# Mutating a minibinder against a Deinococcus putative transposase

Target, a putative transposase from Deinococcus (possibly a single domain): MPDRGGETMSHKRVYRIYRAEGLGVQKKERRKLSVGERQQKPQVSAPNQRWSLDFMADQRASGQRFRVLNVVDDFTRECLVMHVGTSITGHDVVRRLEAVVRFRGAPQAITTDNGPEFAGKALDLWTHDRGITHTFIRPGKPVENAYIESFNGRVWDECLHLHWFQSLDQARLILTAWRQDDNDVRPHTSLGGRTPNEFARLQQAG

Starting minibinder, 78 residues: GKFDEEEFYRRIKELAKEKAHENGGQTQLPEEDVREIQRILRREFAEFGLNIEVYQYGHDLFVNYDGNLLSIDLRLFQ

In silico complex, binder last:
Amino acid sequence: MPDRGGETMSHKRVYRIYRAEGLGVQKKERRKLSVGERQQKPQVSAPNQRWSLDFMADQRASGQRFRVLNVVDDFTRECLVMHVGTSITGHDVVRRLEAVVRFRGAPQAITTDNGPEFAGKALDLWTHDRGITHTFIRPGKPVENAYIESFNGRVWDECLHLHWFQSLDQARLILTAWRQDDNDVRPHTSLGGRTPNEFARLQQAG
Amino acid sequence: GKFDEEEFYRRIKELAKEKAHENGGQTQLPEEDVREIQRILRREFAEFGLNIEVYQYGHDLFVNYDGNLLSIDLRLFQ
């Protein structure tokens, strides 16, 4: 049987070829398109001014659910965290944020919805102790959430929608590859055709 | 050649699993084992010039490389 070439390609390219050939099982409803993407220019002008946090949910082929915690820098569009778990608590969120802060420095602000993981004491104390402004997104006021909603839309359309995950570990591996591609390979129109990591490096050099 | 984050993640998981098993399946590793994982990753991926740091917080092993963060939940190896 001839080799299609896909077996020698990176995991990220296999996803794209797989989608293009229509080989995925279409068992999941597509997320509705978000009108929040029509929003204006960001109010941020530098890295680490504002990070957005949000959850996505999906399930494995077994029907068992899992969640993905995403943290995005609203200026550079870098995905700082993409954490997969079956139970992600407010303490789990804090541990991820602390890990990022350890190497990247603290943001001036974070934006979340008011879900229990974000509205609980763990995140509140953590942000207060570090002087980080924590803004909750109000229903009907999507402007500050637009960048992470766009990010989540891409994750859904390009990754989660295309796969029946056999295990949590498989989900982690596939999402890790997608994250690397989005940060390092994918040109973003909003960044003048640069990747988030290219754009971030230019901010540090200048 | 090219740095492959999937391969890097799999290697982190393998090292964490080995160390967890050597320590009886504990949810936290001894500091020396954490430092050894860091040393091994720095050696094996040296050709890519990455600034790799490994540390543990609670039951999570974190790996940062040039500002990118990966983690392994050590409870997976109990």

The site had two mainly helical parts. The binder's strands lay against target Arg95 to Phe103, where arginines surrounded Ala99, while its first helix and part of its third strand faced target Asp169 to Gln180. Nothing here was measured; structures and binding effects alike were computed.

Each candidate was built on and compared with the baseline, the best design up to that point. Only mutations in a candidate that beat the baseline were carried forward.

## The third strand and its surroundings

The first candidate, S71G, removed a serine side chain that hydrogen-bonded to target Arg96. Given S71G, the model expected greatly diminished binding. It could not place the binder reliably, perhaps because glycine both gave up the bond and loosened the strand.

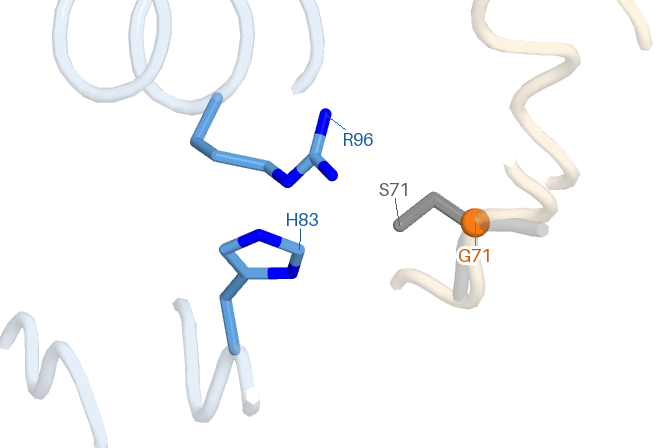
Binder mutation S71G, with the old side chain in gray, the new residue in orange, and target His83 and Arg96 in blue. The close-ups each come from a single predicted structure, whose polar contacts are dashed; the description keeps to bonds found in a majority of the models.

K2I changed a loop lysine with no lasting target contact, and L70D replaced a third-strand leucine resting on target Thr176. With both installed, the design was predicted to be a far inferior binder. No dependable complex emerged. Burying a carboxylate in place of leucine was a plausible cause, but neither mutation was tested alone.

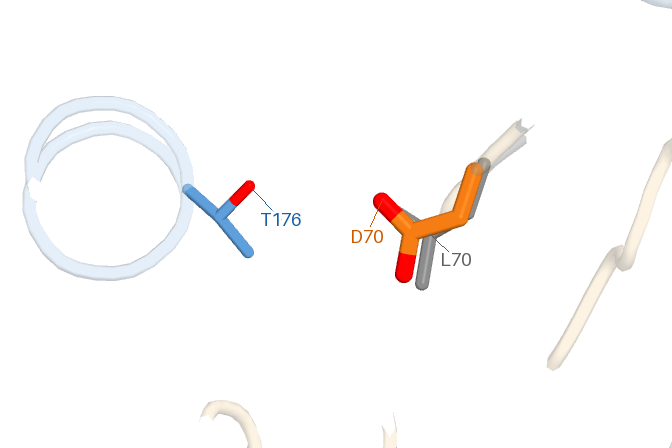
Binder mutation L70D beside target Thr176.

H59L replaced a loop histidine that touched and hydrogen-bonded to target Arg95, while L69W enlarged the third-strand leucine on target Ala99. The variant behaved in the model as a severely compromised binder, and its position was uncertain. The missing polar group, the bulky indole or both could have been responsible.

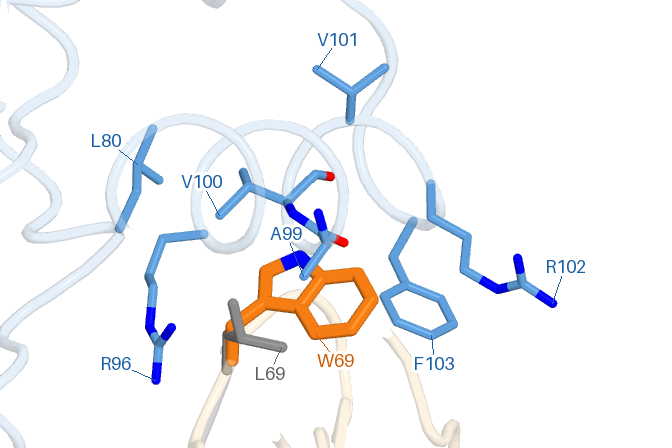
Binder mutation L69W, laid onto the earlier design's pose, near target Leu80, Ala99, Val100 and Phe103.

## Across the sheet

Y55F removed the hydroxyl from a first-strand tyrosine that lay against target Ala99, Arg102 and Phe103 and hydrogen-bonded to the Ala99 backbone. What it did was boost predicted binding greatly, and it became the baseline.

Phenylalanine kept the ring contacts. Elsewhere, binder Glu5 gained a hydrogen bond to target Gln180, and binder Tyr9 and Asp60 settled against target Asp169 and Arg95, respectively. The hydroxyl's bond may not have repaid the cost of taking it out of water.

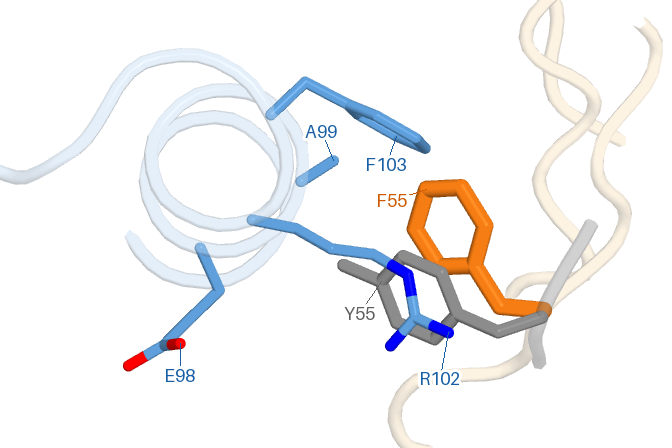
Binder mutation Y55F with target Glu98, Ala99, Arg102 and Phe103.

Y65L replaced a second-strand tyrosine that only grazed target Thr176 and Gln180. In the screen, it was predicted to weaken binding. Leucine made no persistent contact, and binder Glu5 and Asn68 lost their hydrogen bonds to target Gln180, suggesting that the tyrosine helped position other side chains.

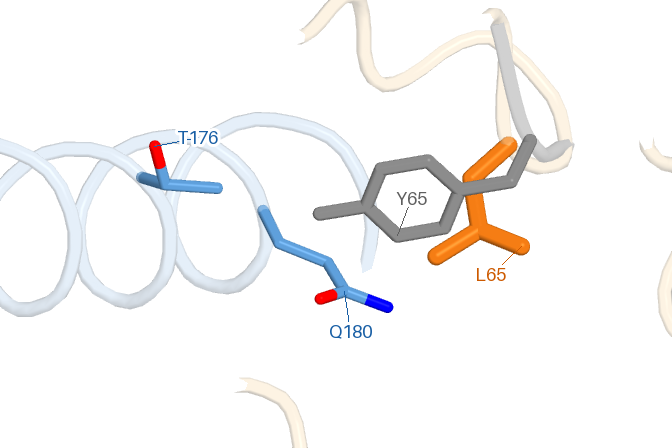
Binder mutation Y65L near target Thr176 and Gln180.

E53W and Y57Q came together on the first strand. Binder Glu53 had formed a salt bridge with target Arg102 and touched Phe103; binder Tyr57 had covered target Arg95, Glu98 and Ala99. Given this pair, the model expected much weaker binding. It found no convincing arrangement, so the loss of a charge pair could not be separated from the loss of a ring.

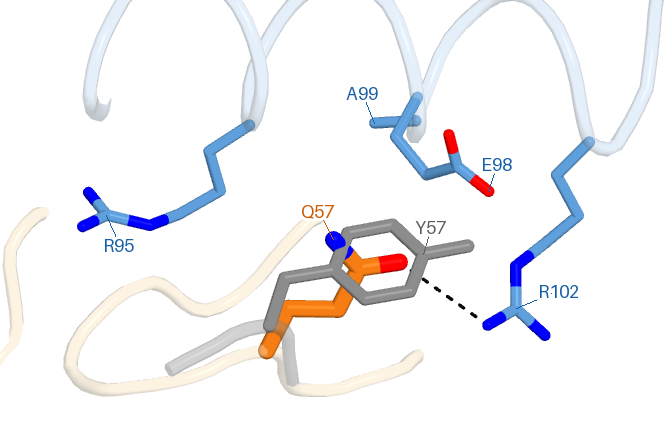
Binder mutation Y57Q with target Arg95, Glu98, Ala99 and Arg102.

S71Y put a large ring in place of the third-strand serine bonded to target Arg96. With it installed, the binder was predicted to be far inferior and could not be docked with confidence. Since glycine had also fared badly, the position seemed to need a side chain both small and polar.

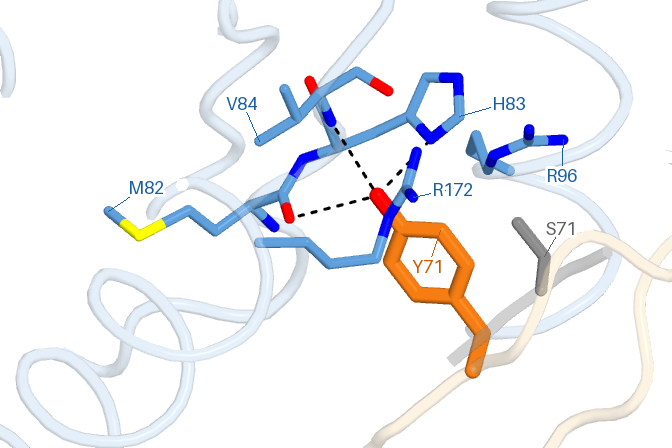
Binder mutation S71Y among target Met82, His83, Val84, Arg96 and Arg172.

L69Y replaced the third-strand leucine on target Ala99. This variant behaved computationally as a badly compromised binder. The tyrosine met target Val81 instead, and the hydrogen bonds from binder Asn68 to target Gln180 and binder Ser71 to target Arg96 disappeared. The ring probably did not fit the leucine's space and disturbed the strand.

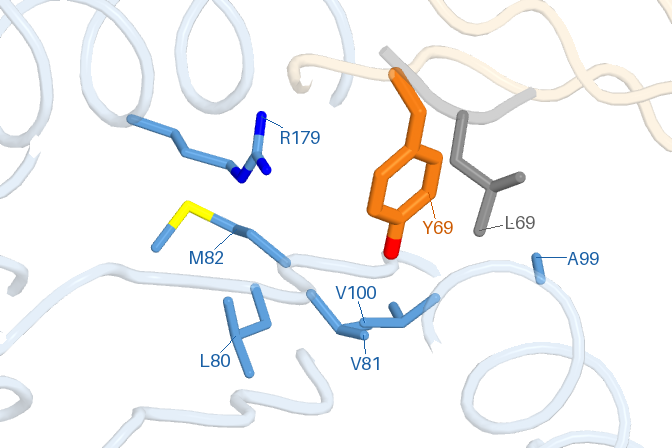
Binder mutation L69Y near target Leu80, Val81, Ala99 and Val100.

## The helix and the strands

K13R exchanged the first-helix lysine that formed a salt bridge with target Asp169. Its effect was to reduce predicted binding. Arginine kept the bridge, while binder Asp60 no longer pressed against target Arg95. Conserving the charge was not enough, and the local contacts did not explain why.

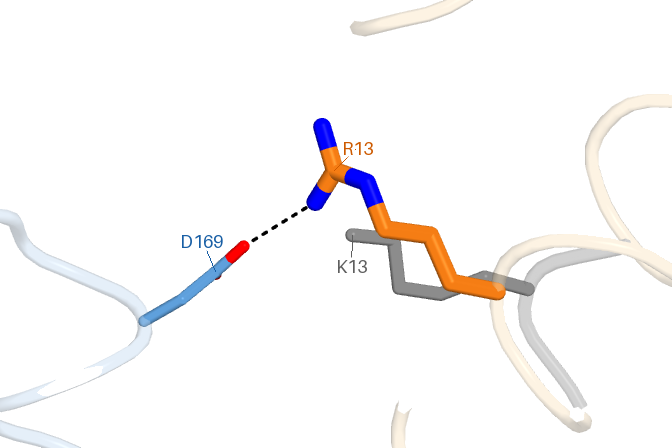
Binder mutation K13R opposite target Asp169.

Y9F and S71A each removed a hydroxyl. On the binder's helix, Tyr9 had hydrogen-bonded to target Asp169 and touched both it and Leu173; binder Ser71 had bonded to target Arg96. The screen predicted that the pair would weaken binding sharply, and it gave no trustworthy structure. This fitted the other Ser71 results, although Y9F may have contributed.

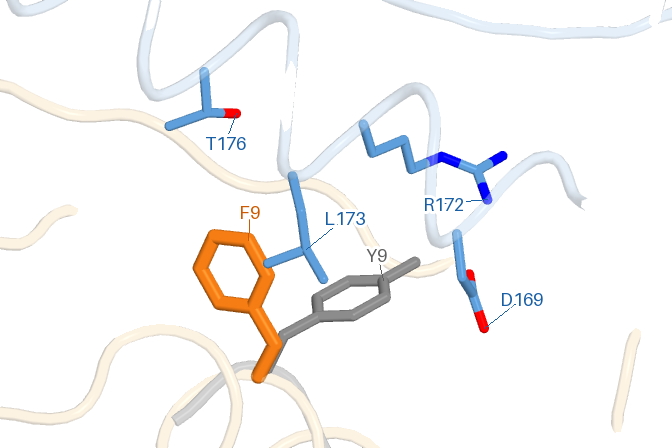
Binder mutation Y9F with target Asp169, Arg172, Leu173 and Thr176.

Y57I replaced the first-strand tyrosine lying over target Arg95, Glu98 and Ala99. Given Y57I, the model expected improved binding, and this candidate became the baseline. Isoleucine touched the same residues. A compact aliphatic group may have fitted the alanine and the carbon stems of its charged neighbours better than the ring had.

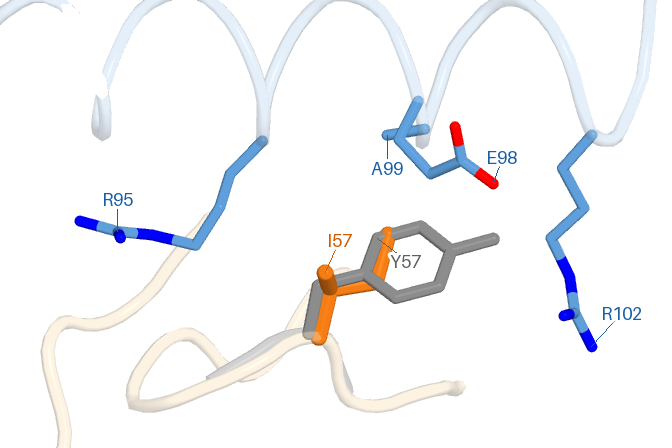
Binder mutation Y57I with target Arg95, Glu98, Ala99 and Arg102.

Y9N shortened the helix residue that touched and bonded to target Asp169. Alongside it, D60T neutralized a second-strand aspartate that formed salt bridges with target Arg95 and Arg96 but sat near the like-charged Asp92. With both installed, the design was computed to be a much poorer binder. Its placement was unresolved; losing the bridges, the tyrosine's reach or both could have accounted for that.

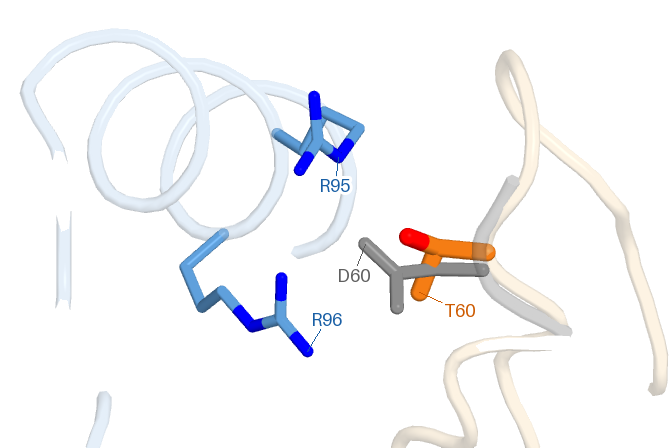
Binder mutation D60T, laid onto the earlier design's pose, with target Arg95 and Arg96.

## Around target Gln180 and Arg95

N68Q lengthened a third-strand asparagine that hydrogen-bonded to target Arg179 and Gln180 and leaned on the latter. In the model, the variant behaved about like the baseline, and it was not kept. Glutamine preserved those contacts, as might be expected of another amide, although the backbone of binder Gly67 lost its bond to target Arg179.

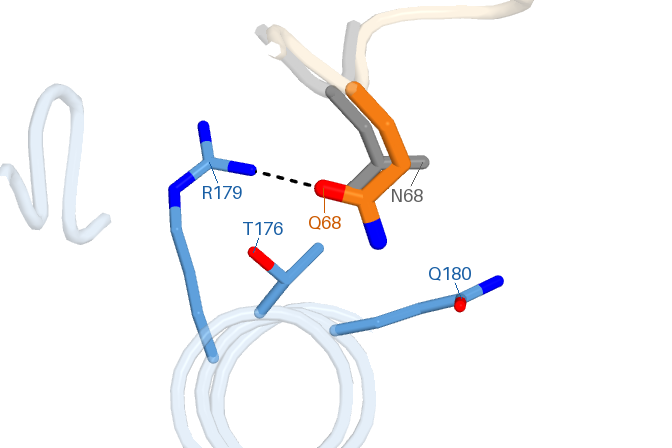
Binder mutation N68Q with target Thr176, Arg179 and Gln180.

F62V shrank the second-strand phenylalanine that spanned target Arg95, Arg96 and Ala99. What it did was cut predicted binding steeply, leaving no well-defined complex. Valine was probably too short to cover the surface that the flat ring had buried.

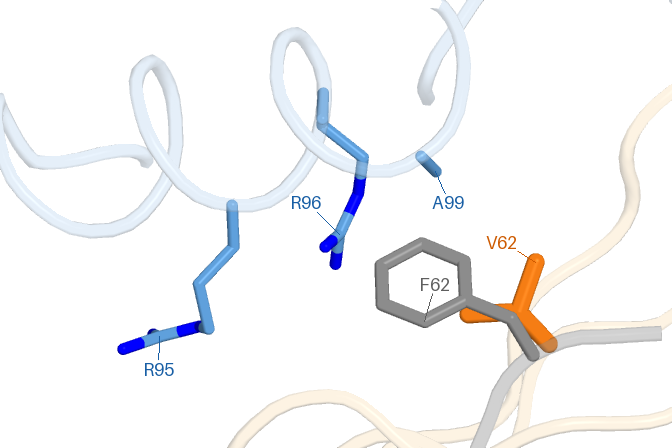
Binder mutation F62V with target Arg95, Arg96 and Ala99.

I57L moved the branch point of the first-strand side chain touching target Arg95, Glu98 and Ala99. It was predicted to leave binding essentially unchanged, so isoleucine stayed. Leucine kept the same partners, and binder Arg75 no longer sat near the like charge of target Arg95. Aliphatic character appeared to matter more here than exact shape.

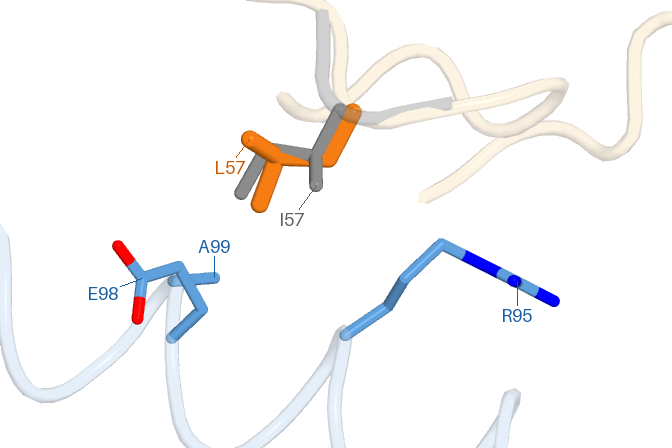
Binder mutation I57L with target Arg95, Glu98 and Ala99.

E5V replaced the first-helix glutamate hydrogen-bonded to target Gln180, and N68Q again extended the asparagine bonded to target Arg179 and Gln180. Given both, the model expected improved binding, and the pair entered the baseline.

Binder Val5 nestled against target Thr176, Ala177 and Gln180, while binder Gln68 now bonded to target Asn183 and Asp184. Binder Glu6 and Arg10 reached target Ala177 and Leu173, respectively, and binder Tyr65 bonded to target Arg179. Binder Tyr9 let go of target Asp169, as binder Glu53 did of target Phe103. Because N68Q alone had been neutral, closer helix packing through valine was the likelier cause, though the mutations may have cooperated.

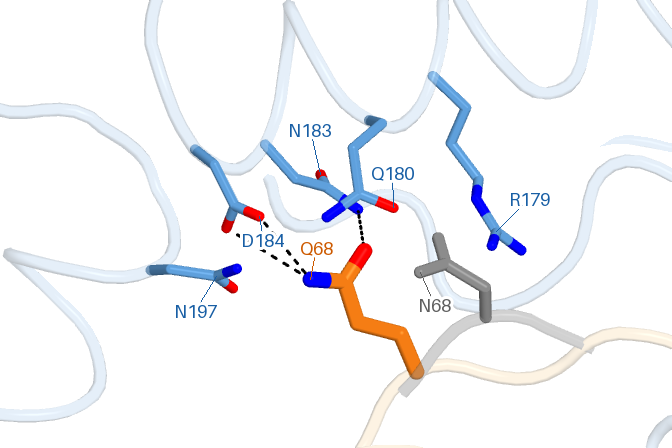
Binder mutation N68Q with target Arg179, Gln180, Asn183, Asp184 and Asn197.

D60N kept the shape but removed the charge of the second-strand aspartate paired with target Arg95 and Arg96. With it installed, the binder was predicted to be far inferior, and no reliable binding mode remained. The salt bridges apparently outweighed any repulsion from target Asp92, consistent with the candidate containing D60T.

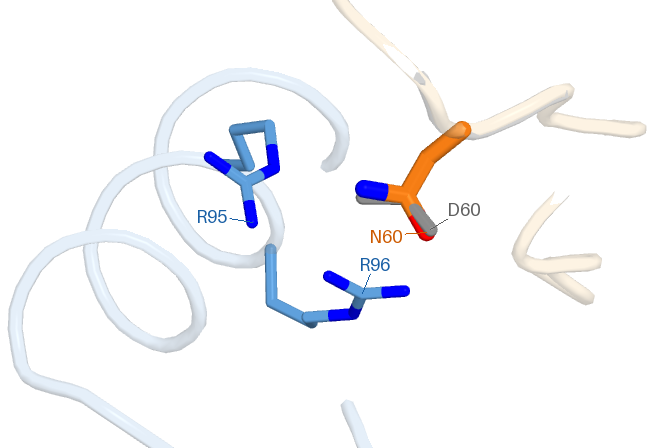
Binder mutation D60N, laid onto the earlier design's pose, with target Arg95 and Arg96.

R10V shortened the helix arginine resting on target Leu173, and F62V again removed the ring over target Arg95, Arg96 and Ala99. The variant behaved in the model as a heavily compromised binder.

Binder Val10 held no steady contact, and Val62 only brushed target Arg96. Binder Val5 and Ile57 lost touch with target Thr176 and Glu98, respectively, and binder His59 lost its bond to target Arg95. Contacts gained at target Asp169 and Phe103 did not compensate. The earlier F62V result implicated the missing ring, while the share of R10V remained unknown.

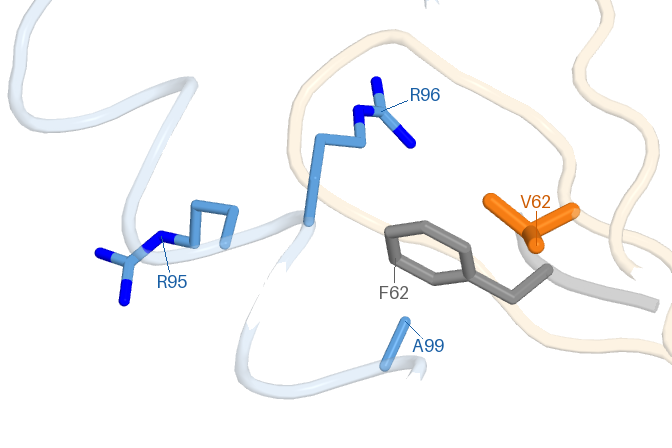
Binder mutation F62V near target Arg95, Arg96 and Ala99.

## The whole interface

The best design carried E5V, Y55F, Y57I and N68Q. Its interface was modelled with confidence, and it was predicted to bind far better than the start.

Final sequence: GKFDVEEFYRRIKELAKEKAHENGGQTQLPEEDVREIQRILRREFAEFGLNIEVFQIGHDLFVNYDGQLLSIDLRLFQ

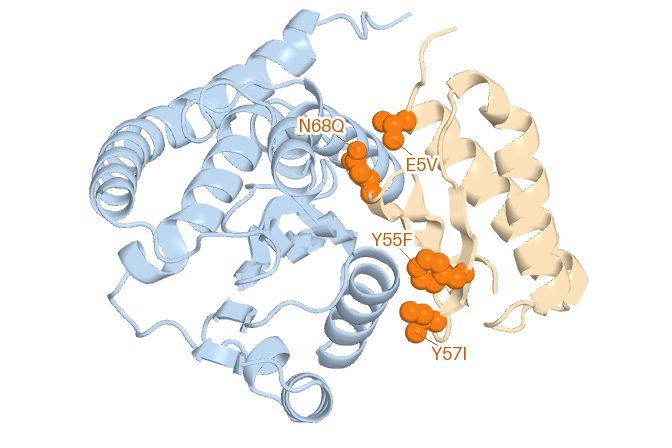
The final complex, with the target in pale blue, the binder in pale orange and side chains that differ from the start as orange spheres.

Around target Ala99, the predictions favored nonpolar binder side chains of fitting size: phenylalanine at 55 and 62, isoleucine or leucine at 57, and leucine at 69. Beside these, they favored a negative charge at binder position 60 for target Arg95 and Arg96, and serine at 71 for Arg96. Binder Tyr9, Glu53, His59 and Leu70 also stayed at the interface, but were mutated only in pairs, so their individual importance was less certain.

Along the other target helix, the predictions favored binder Lys13 opposite target Asp169, and binder Tyr65 and Val5 near target Gln180, with the valine tested only alongside Gln68. They argued against shrinking binder Phe62, neutralizing Asp60, removing or enlarging the Ser71 side chain, putting a large ring at 69, or keeping a hydroxyl on the ring at 55.